# A nanobody against a fructose-family PTS IIA component

The surface this nanobody covers is made of loops flanked by helices, with exposed hydrophobic side chains, backbone groups and several charges. It belongs to a Fru-family IIA component of the sugar phosphotransferase system (PTS) from Bacillota.

The target sequence is: MEISNLINKNLINLEMNVDSREEAIKVLAEMMFNDGKLKSQDDYIVDVLEREKEGTTGFGMGFAIPHGKSDAVKETCFAAGRSAKGIEWNSLDGEPVNFVILIAVPKEEAGTTHLKILSQIASNLMEDDFRDNLLQAQLEEEVINILSREMEE

The starting nanobody is: QVQLVESGGGLVQAGDSLRLSCAASGLTFRLYILGWFRQAPGREREFVASINLFGRTEYGTDSVKGRFAISRDNAKNTMYLQMNSLKPEDTAVYYCAAGLFPAGVGRWQYWGQGTQVTVSS

Both chains are numbered sequentially, without an antibody numbering scheme. Every structure and every effect on binding here is a computer prediction, not a measurement.

At the start, the binder's CDR1 touches target Met126, CDR2 lies against the loops around Phe59 and Leu92, and CDR3 reaches Arg51, Ile65 and Leu118. Each mutant is made from, and compared with, the best design so far, the current lead.

## Phe54→Tyr and Gln109→Asp

This pair is predicted to boost binding. Binder Tyr54, in CDR2, keeps the phenylalanine's contacts with target Phe59, Gly60, Met61, Leu92 and Asp93, and adds a hydrogen bond to the Phe59 backbone. Position 109, in CDR3, has no lasting contact in either form. The new bond is the likelier cause, though the two replacements come together. The mutant becomes the current lead, with binder Arg107 now near target Arg51.

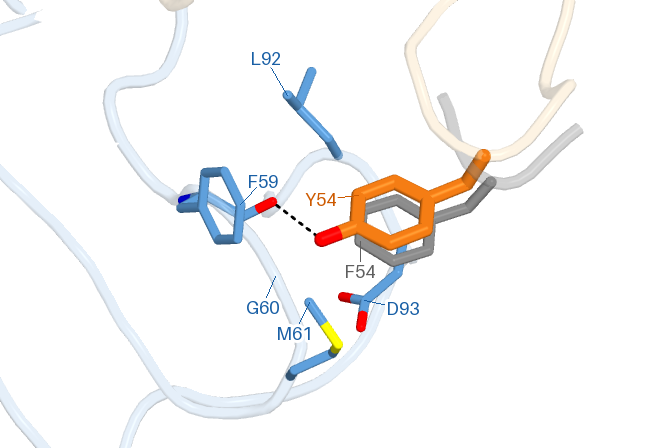
Phe54→Tyr beside target Phe59, Leu92 and Asp93, with the old side chain gray, the new one orange and target residues blue. Each close-up shows one of several predicted models, with close polar atoms joined by dashes; the text counts only contacts that most of the models share.

## Arg107→Ser

Predicted affinity rises. In CDR3, Arg107 holds a positive charge close to target Arg51, whereas serine makes no lasting contact, so relief of repulsion is a reasonable explanation. Binder Phe101 also gains contact with target Leu118. We keep the serine.

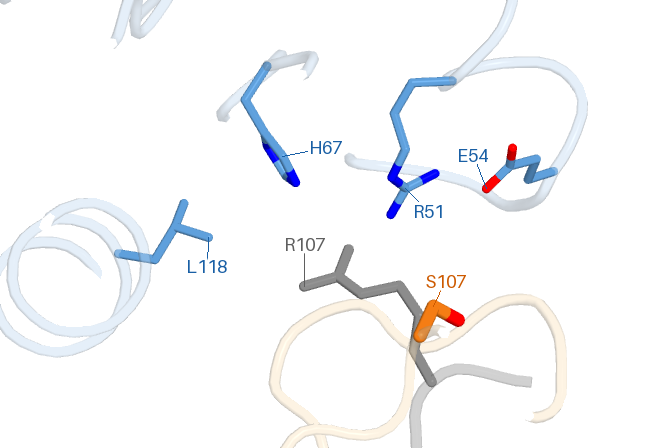
Arg107→Ser with target Arg51, Glu54, His67 and Leu118.

## Leu31→Ile and Gly99→Val

Together these give a predicted gain. In CDR1, Leu31 rests on target Ser123 and Met126; isoleucine, branching nearer the backbone, meets Ser119, Ala122 and Met126 and may fit this helix better. Position 99 stays off the target, but CDR3 resettles: Pro102 takes over Phe101's backbone hydrogen bond to target Arg51 and gains Gly55 and Thr56, while Phe101 leaves Leu118. Either replacement could be responsible, and both go forward.

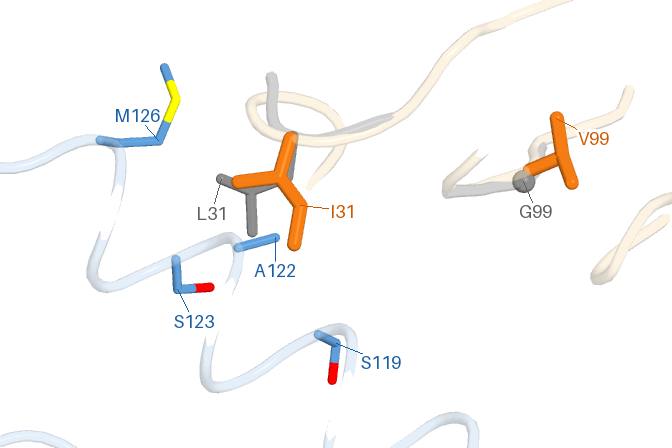
Leu31→Ile and Gly99→Val with target Ser119, Ala122, Ser123 and Met126.

## Tyr54→Phe and Leu100→Arg

Predicted binding is weaker. Without the hydroxyl, position 54 loses its bond to the target's Phe59 backbone. In CDR3, Leu100 lies across target Leu115, Leu118 and Ser119; arginine hydrogen-bonds to Ser119 but abandons both leucines, probably a poor exchange on a hydrophobic patch. The current lead stands.

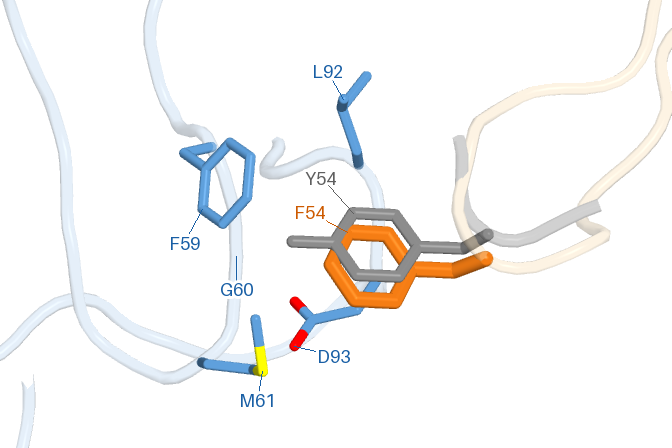
Tyr54→Phe with target Phe59, Gly60, Met61, Leu92 and Asp93.

## Ile31→Tyr and Leu53→Asp

This mutant is predicted to be severely damaging, and we drop it. No reliable bound arrangement emerges, so we can only reason from the old contacts. Tyrosine may be too bulky for Ile31's place on the helix, and aspartate would put a charge where CDR2's Leu53 meets hydrophobic target Phe59, Leu92 and Met126.

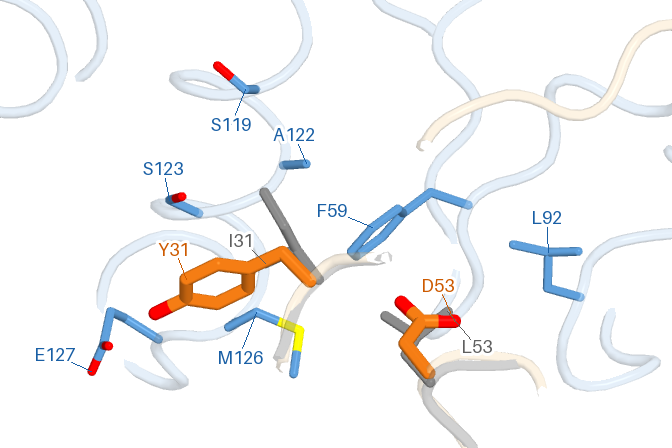
Ile31→Tyr and Leu53→Asp laid onto the earlier design's pose, near target Phe59, Leu92, Ala122 and Met126.

## Pro102→Val and Ala103→Gly

Here predicted affinity falls. Val102 keeps the backbone bond to target Arg51 but loses proline's contacts with Gly55, Thr56 and Leu92. Position 103 only grazes the target, at Glu54 before and Arg51 after. Proline's ring may both fill this spot and stiffen CDR3. Neither replacement is kept.

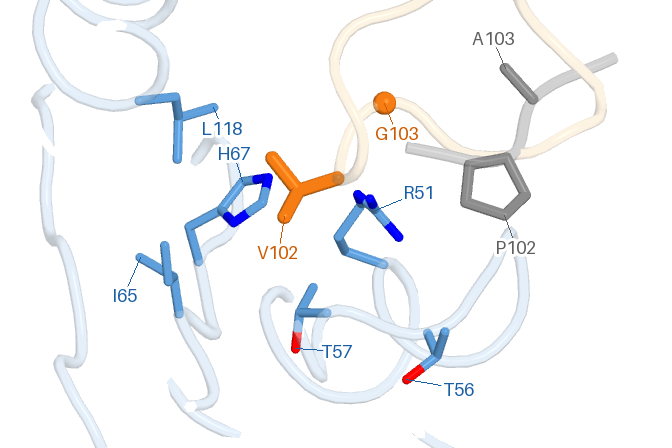
Pro102→Val and Ala103→Gly, with the old binder laid onto the new pose, near target Arg51, Thr56, Ile65 and His67.

## Thr28→Asn and Gly104→Ser

These replacements are predicted to be tolerated, leaving binding about the same. Neither position 28 in CDR1 nor 104 in CDR3 holds on to the target, before or after. We stay with the current lead.

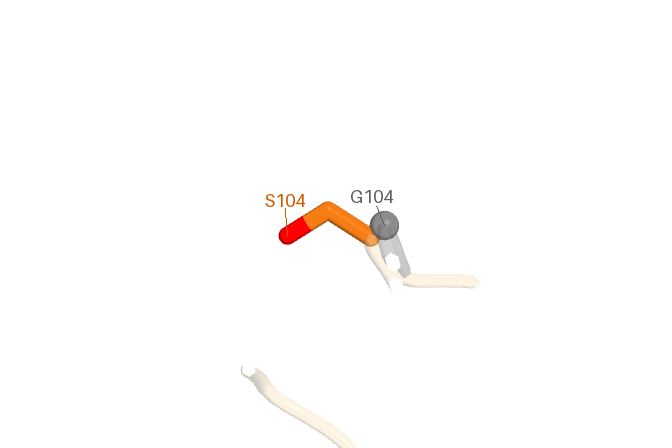
Gly104→Ser, with no target residue close enough to be drawn.

## Leu53→Met and Pro102→Glu

The result is a predicted loss. Met53 retains target Phe59 and Leu92 but misses Met126. Glu102 forms a salt bridge with target Arg51, yet it also approaches negative Glu54 and gives up proline's backbone bond and snug contacts. The bridge apparently cannot pay for all this, and the mutant is set aside.

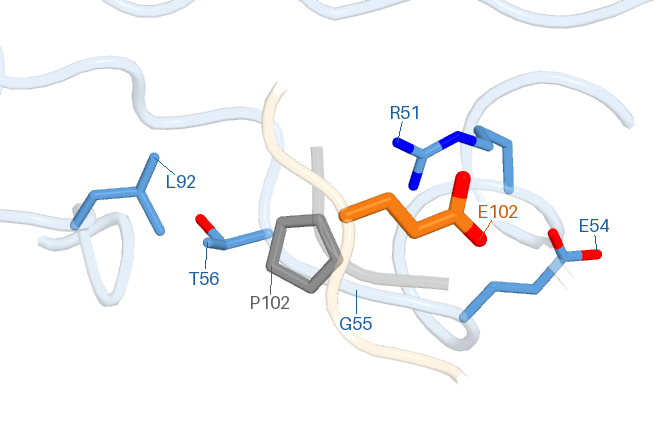
Pro102→Glu with target Arg51, Glu54, Gly55, Thr56 and Leu92.

## Arg30→Ser and Tyr54→Asn

Predicted binding is far weaker. In CDR1, Arg30 leans on target Met126 and forms a salt bridge with Glu127; serine does neither. Asn54 loses the bond to Phe59 and merely brushes Leu92 and Asp93. Shorter side chains seem to loosen both loops, so the current lead remains.

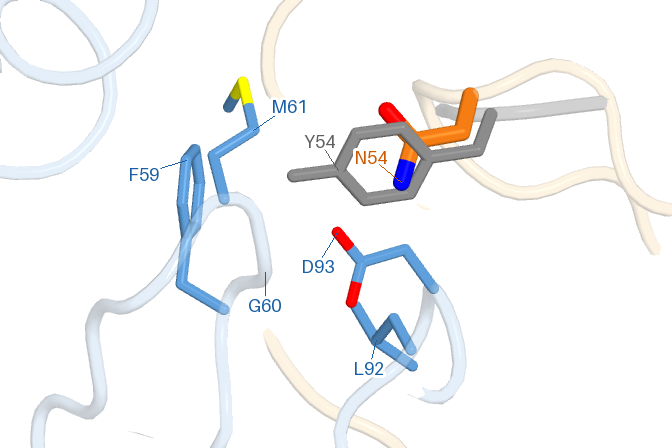
Tyr54→Asn with target Phe59, Gly60, Met61, Leu92 and Asp93.

## Thr28→Asp and Ala103→Gly

This combination is predicted to be advantageous. Asp28 hydrogen-bonds to target Ser123, which neither threonine nor asparagine did, perhaps because a carboxylate is a stronger acceptor. Position 103 still only skims Glu54, and binder Leu53 loses Met126. The new bond plausibly explains the gain, though added flexibility from glycine may contribute. This becomes the current lead.

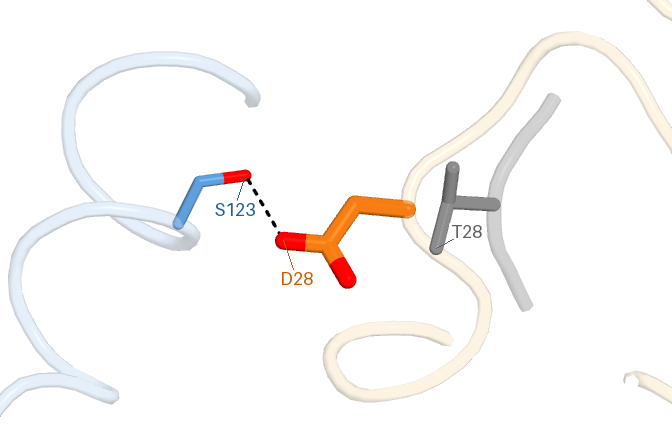
Thr28→Asp with target Ser123.

## Arg56→Lys and Asp109→Ser

Predicted binding is essentially unchanged. In CDR2, Arg56 lies against target Asp93 and bonds to its backbone, while lysine just brushes Leu92. Asp109, which by now touches target Leu115, gives way to a serine that hardly does. These contacts seem to matter little, and we retain the current lead.

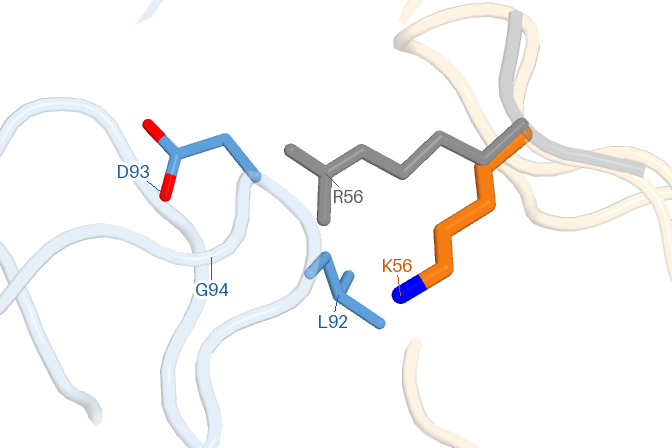
Arg56→Lys with target Leu92, Asp93 and Gly94.

## Tyr54→Ala and Phe101→His

The pair is predicted to diminish binding sharply, and no dependable complex is obtained. Alanine cannot span tyrosine's site. In CDR3, Phe101 normally sits among target Thr57, Phe59, Ile65 and His67, where a more polar histidine may fit poorly. We cannot divide the blame, and keep neither.

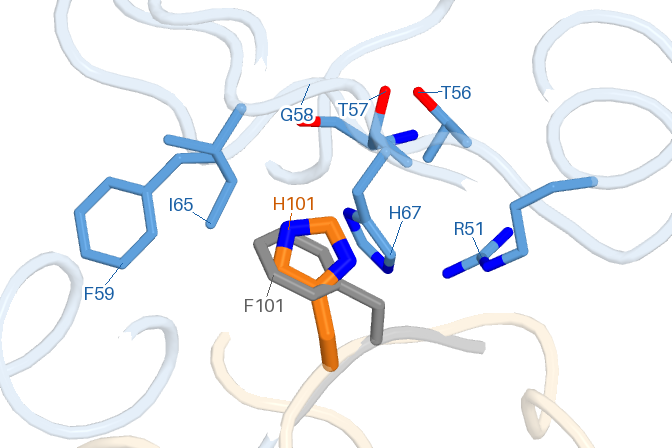
Phe101→His with target Thr57, Phe59, Ile65 and His67.

## Phe101→Gly

On its own, this replacement is predicted to be damaging. Glycine vacates the ring's site and only grazes target Thr56 and Leu92. Binder Pro102 shifts toward Ile65 and away from Gly55 and Thr56, suggesting that the ring both buries hydrophobic surface and positions its neighbour. Phe101 stays.

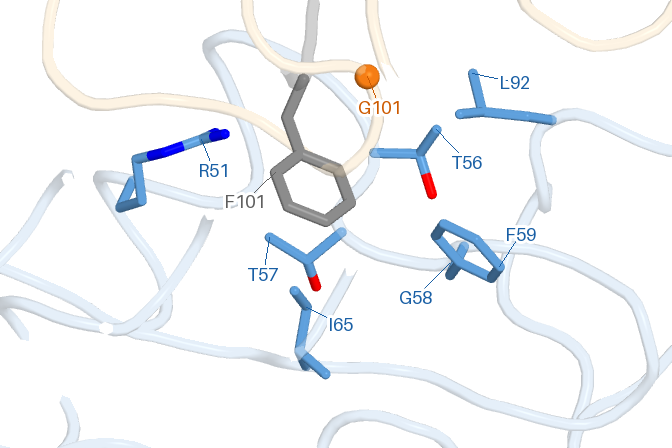
Phe101→Gly with target Thr56, Thr57, Phe59, Ile65 and Leu92.

## Ile31→Leu and Tyr54→Phe

Predicted affinity falls steeply. Leu31 trades target Ser119 and Ala122 for Ser123, and Phe54 again lacks the bond to Phe59. Binder Asp28 also loses Ser123, Arg30 its bridge to Glu127, and Leu100 its contact with Leu115. These conservative changes seem to unsettle the wider interface, and are discarded.

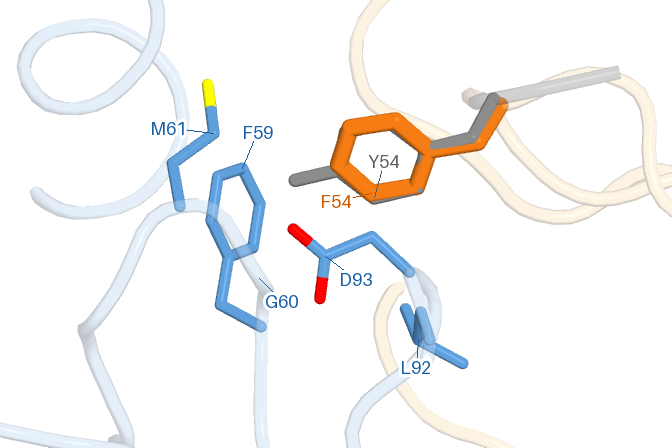
Tyr54→Phe with target Phe59, Gly60, Met61, Leu92 and Asp93.

## Tyr54→Glu and Pro102→Tyr

This mutant brings a large predicted loss. Glu54 scarcely reaches target Leu92 and Asp93, whose charge may repel it, and binder Asn52 and Arg56 lose their bonds to that loop's backbone. Tyr102, like valine, keeps only the backbone bond to Arg51. The current lead holds.

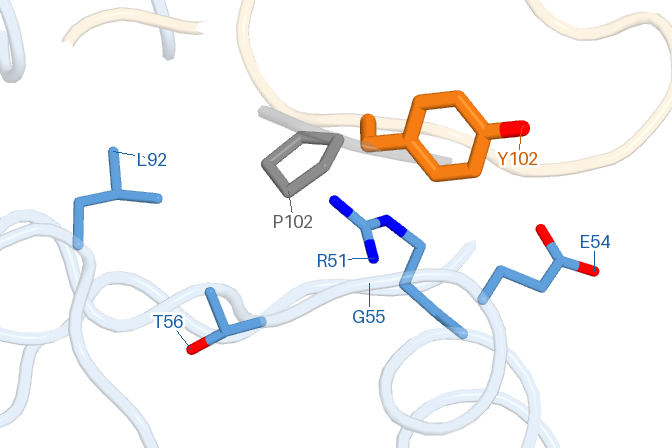
Pro102→Tyr with target Arg51, Glu54, Gly55, Thr56 and Leu92.

## Leu100→Val and Pro102→Ile

Binding is predicted to be much weaker. The shorter Val100 reaches target Ser119 but neither leucine. Ile102 touches only Gly55 and loses the bond to Arg51. Hydrophobicity alone appears insufficient without the reach and shape, and we keep neither replacement.

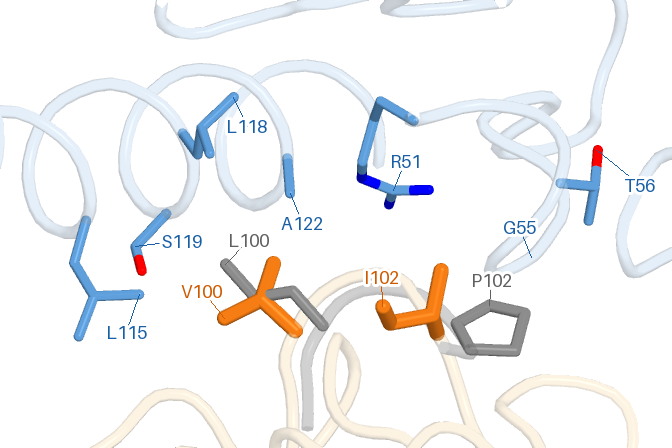
Pro102→Ile and Leu100→Val with target Arg51, Gly55, Leu115, Leu118 and Ser119.

## Leu100→Lys and Phe101→Val

These are predicted to diminish binding greatly. Lys100, like arginine, bonds to target Ser119 but leaves Leu115 and Leu118. Val101 touches Phe59 and Leu92 but misses Thr57, Ile65 and His67. The binder shifts, and Asp28 loses target Ser123, probably because CDR3 no longer seats it as before. The current lead is unchanged.

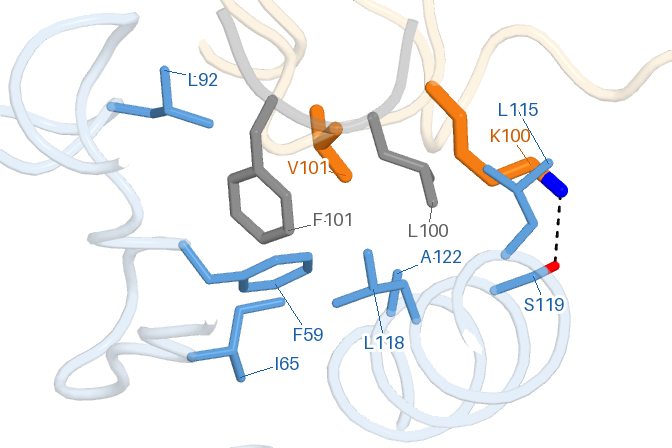
Phe101→Val and Leu100→Lys with target Phe59, Ile65, Leu92, Leu115 and Leu118.

## What this target wants

The best design carries Thr28→Asp, Leu31→Ile, Phe54→Tyr, Gly99→Val, Ala103→Gly, Arg107→Ser and Gln109→Asp. Its interface is modelled with confidence, and its predicted binding is far stronger than at the start.

Its sequence is: QVQLVESGGGLVQAGDSLRLSCAASGLDFRIYILGWFRQAPGREREFVASINLYGRTEYGTDSVKGRFAISRDNAKNTMYLQMNSLKPEDTAVYYCAAVLFPGGVGSWDYWGQGTQVTVSS

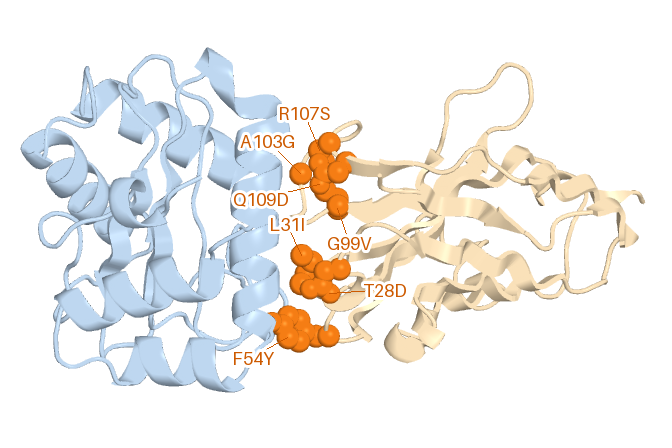
The final complex, with the target pale blue, the binder pale orange and side chains that differ from the start as orange spheres.

The predictions favor a hydrophobic CDR3: Leu100 against the target's Leu115 and Leu118, Phe101 among Phe59, Ile65 and His67, and Pro102 against Gly55 and Thr56, its backbone bonded to Arg51. In CDR2 they favor Leu53 on target Phe59 and Leu92, and Tyr54 for both its ring and its bond to the Phe59 backbone. In CDR1 they favor Ile31 on the helix, with Asp28 reaching target Ser123 and Arg30 reaching Glu127. Only the replacements at 101 and 107 were tested alone, so the other preferences are inferred from pairs.

Binder positions 56, 104 and 109 appear more forgiving. The predictions argue against positive charge at 107 near target Arg51, charges on the hydrophobic patches, smaller side chains at 54, 100 or 101, and replacing Pro102.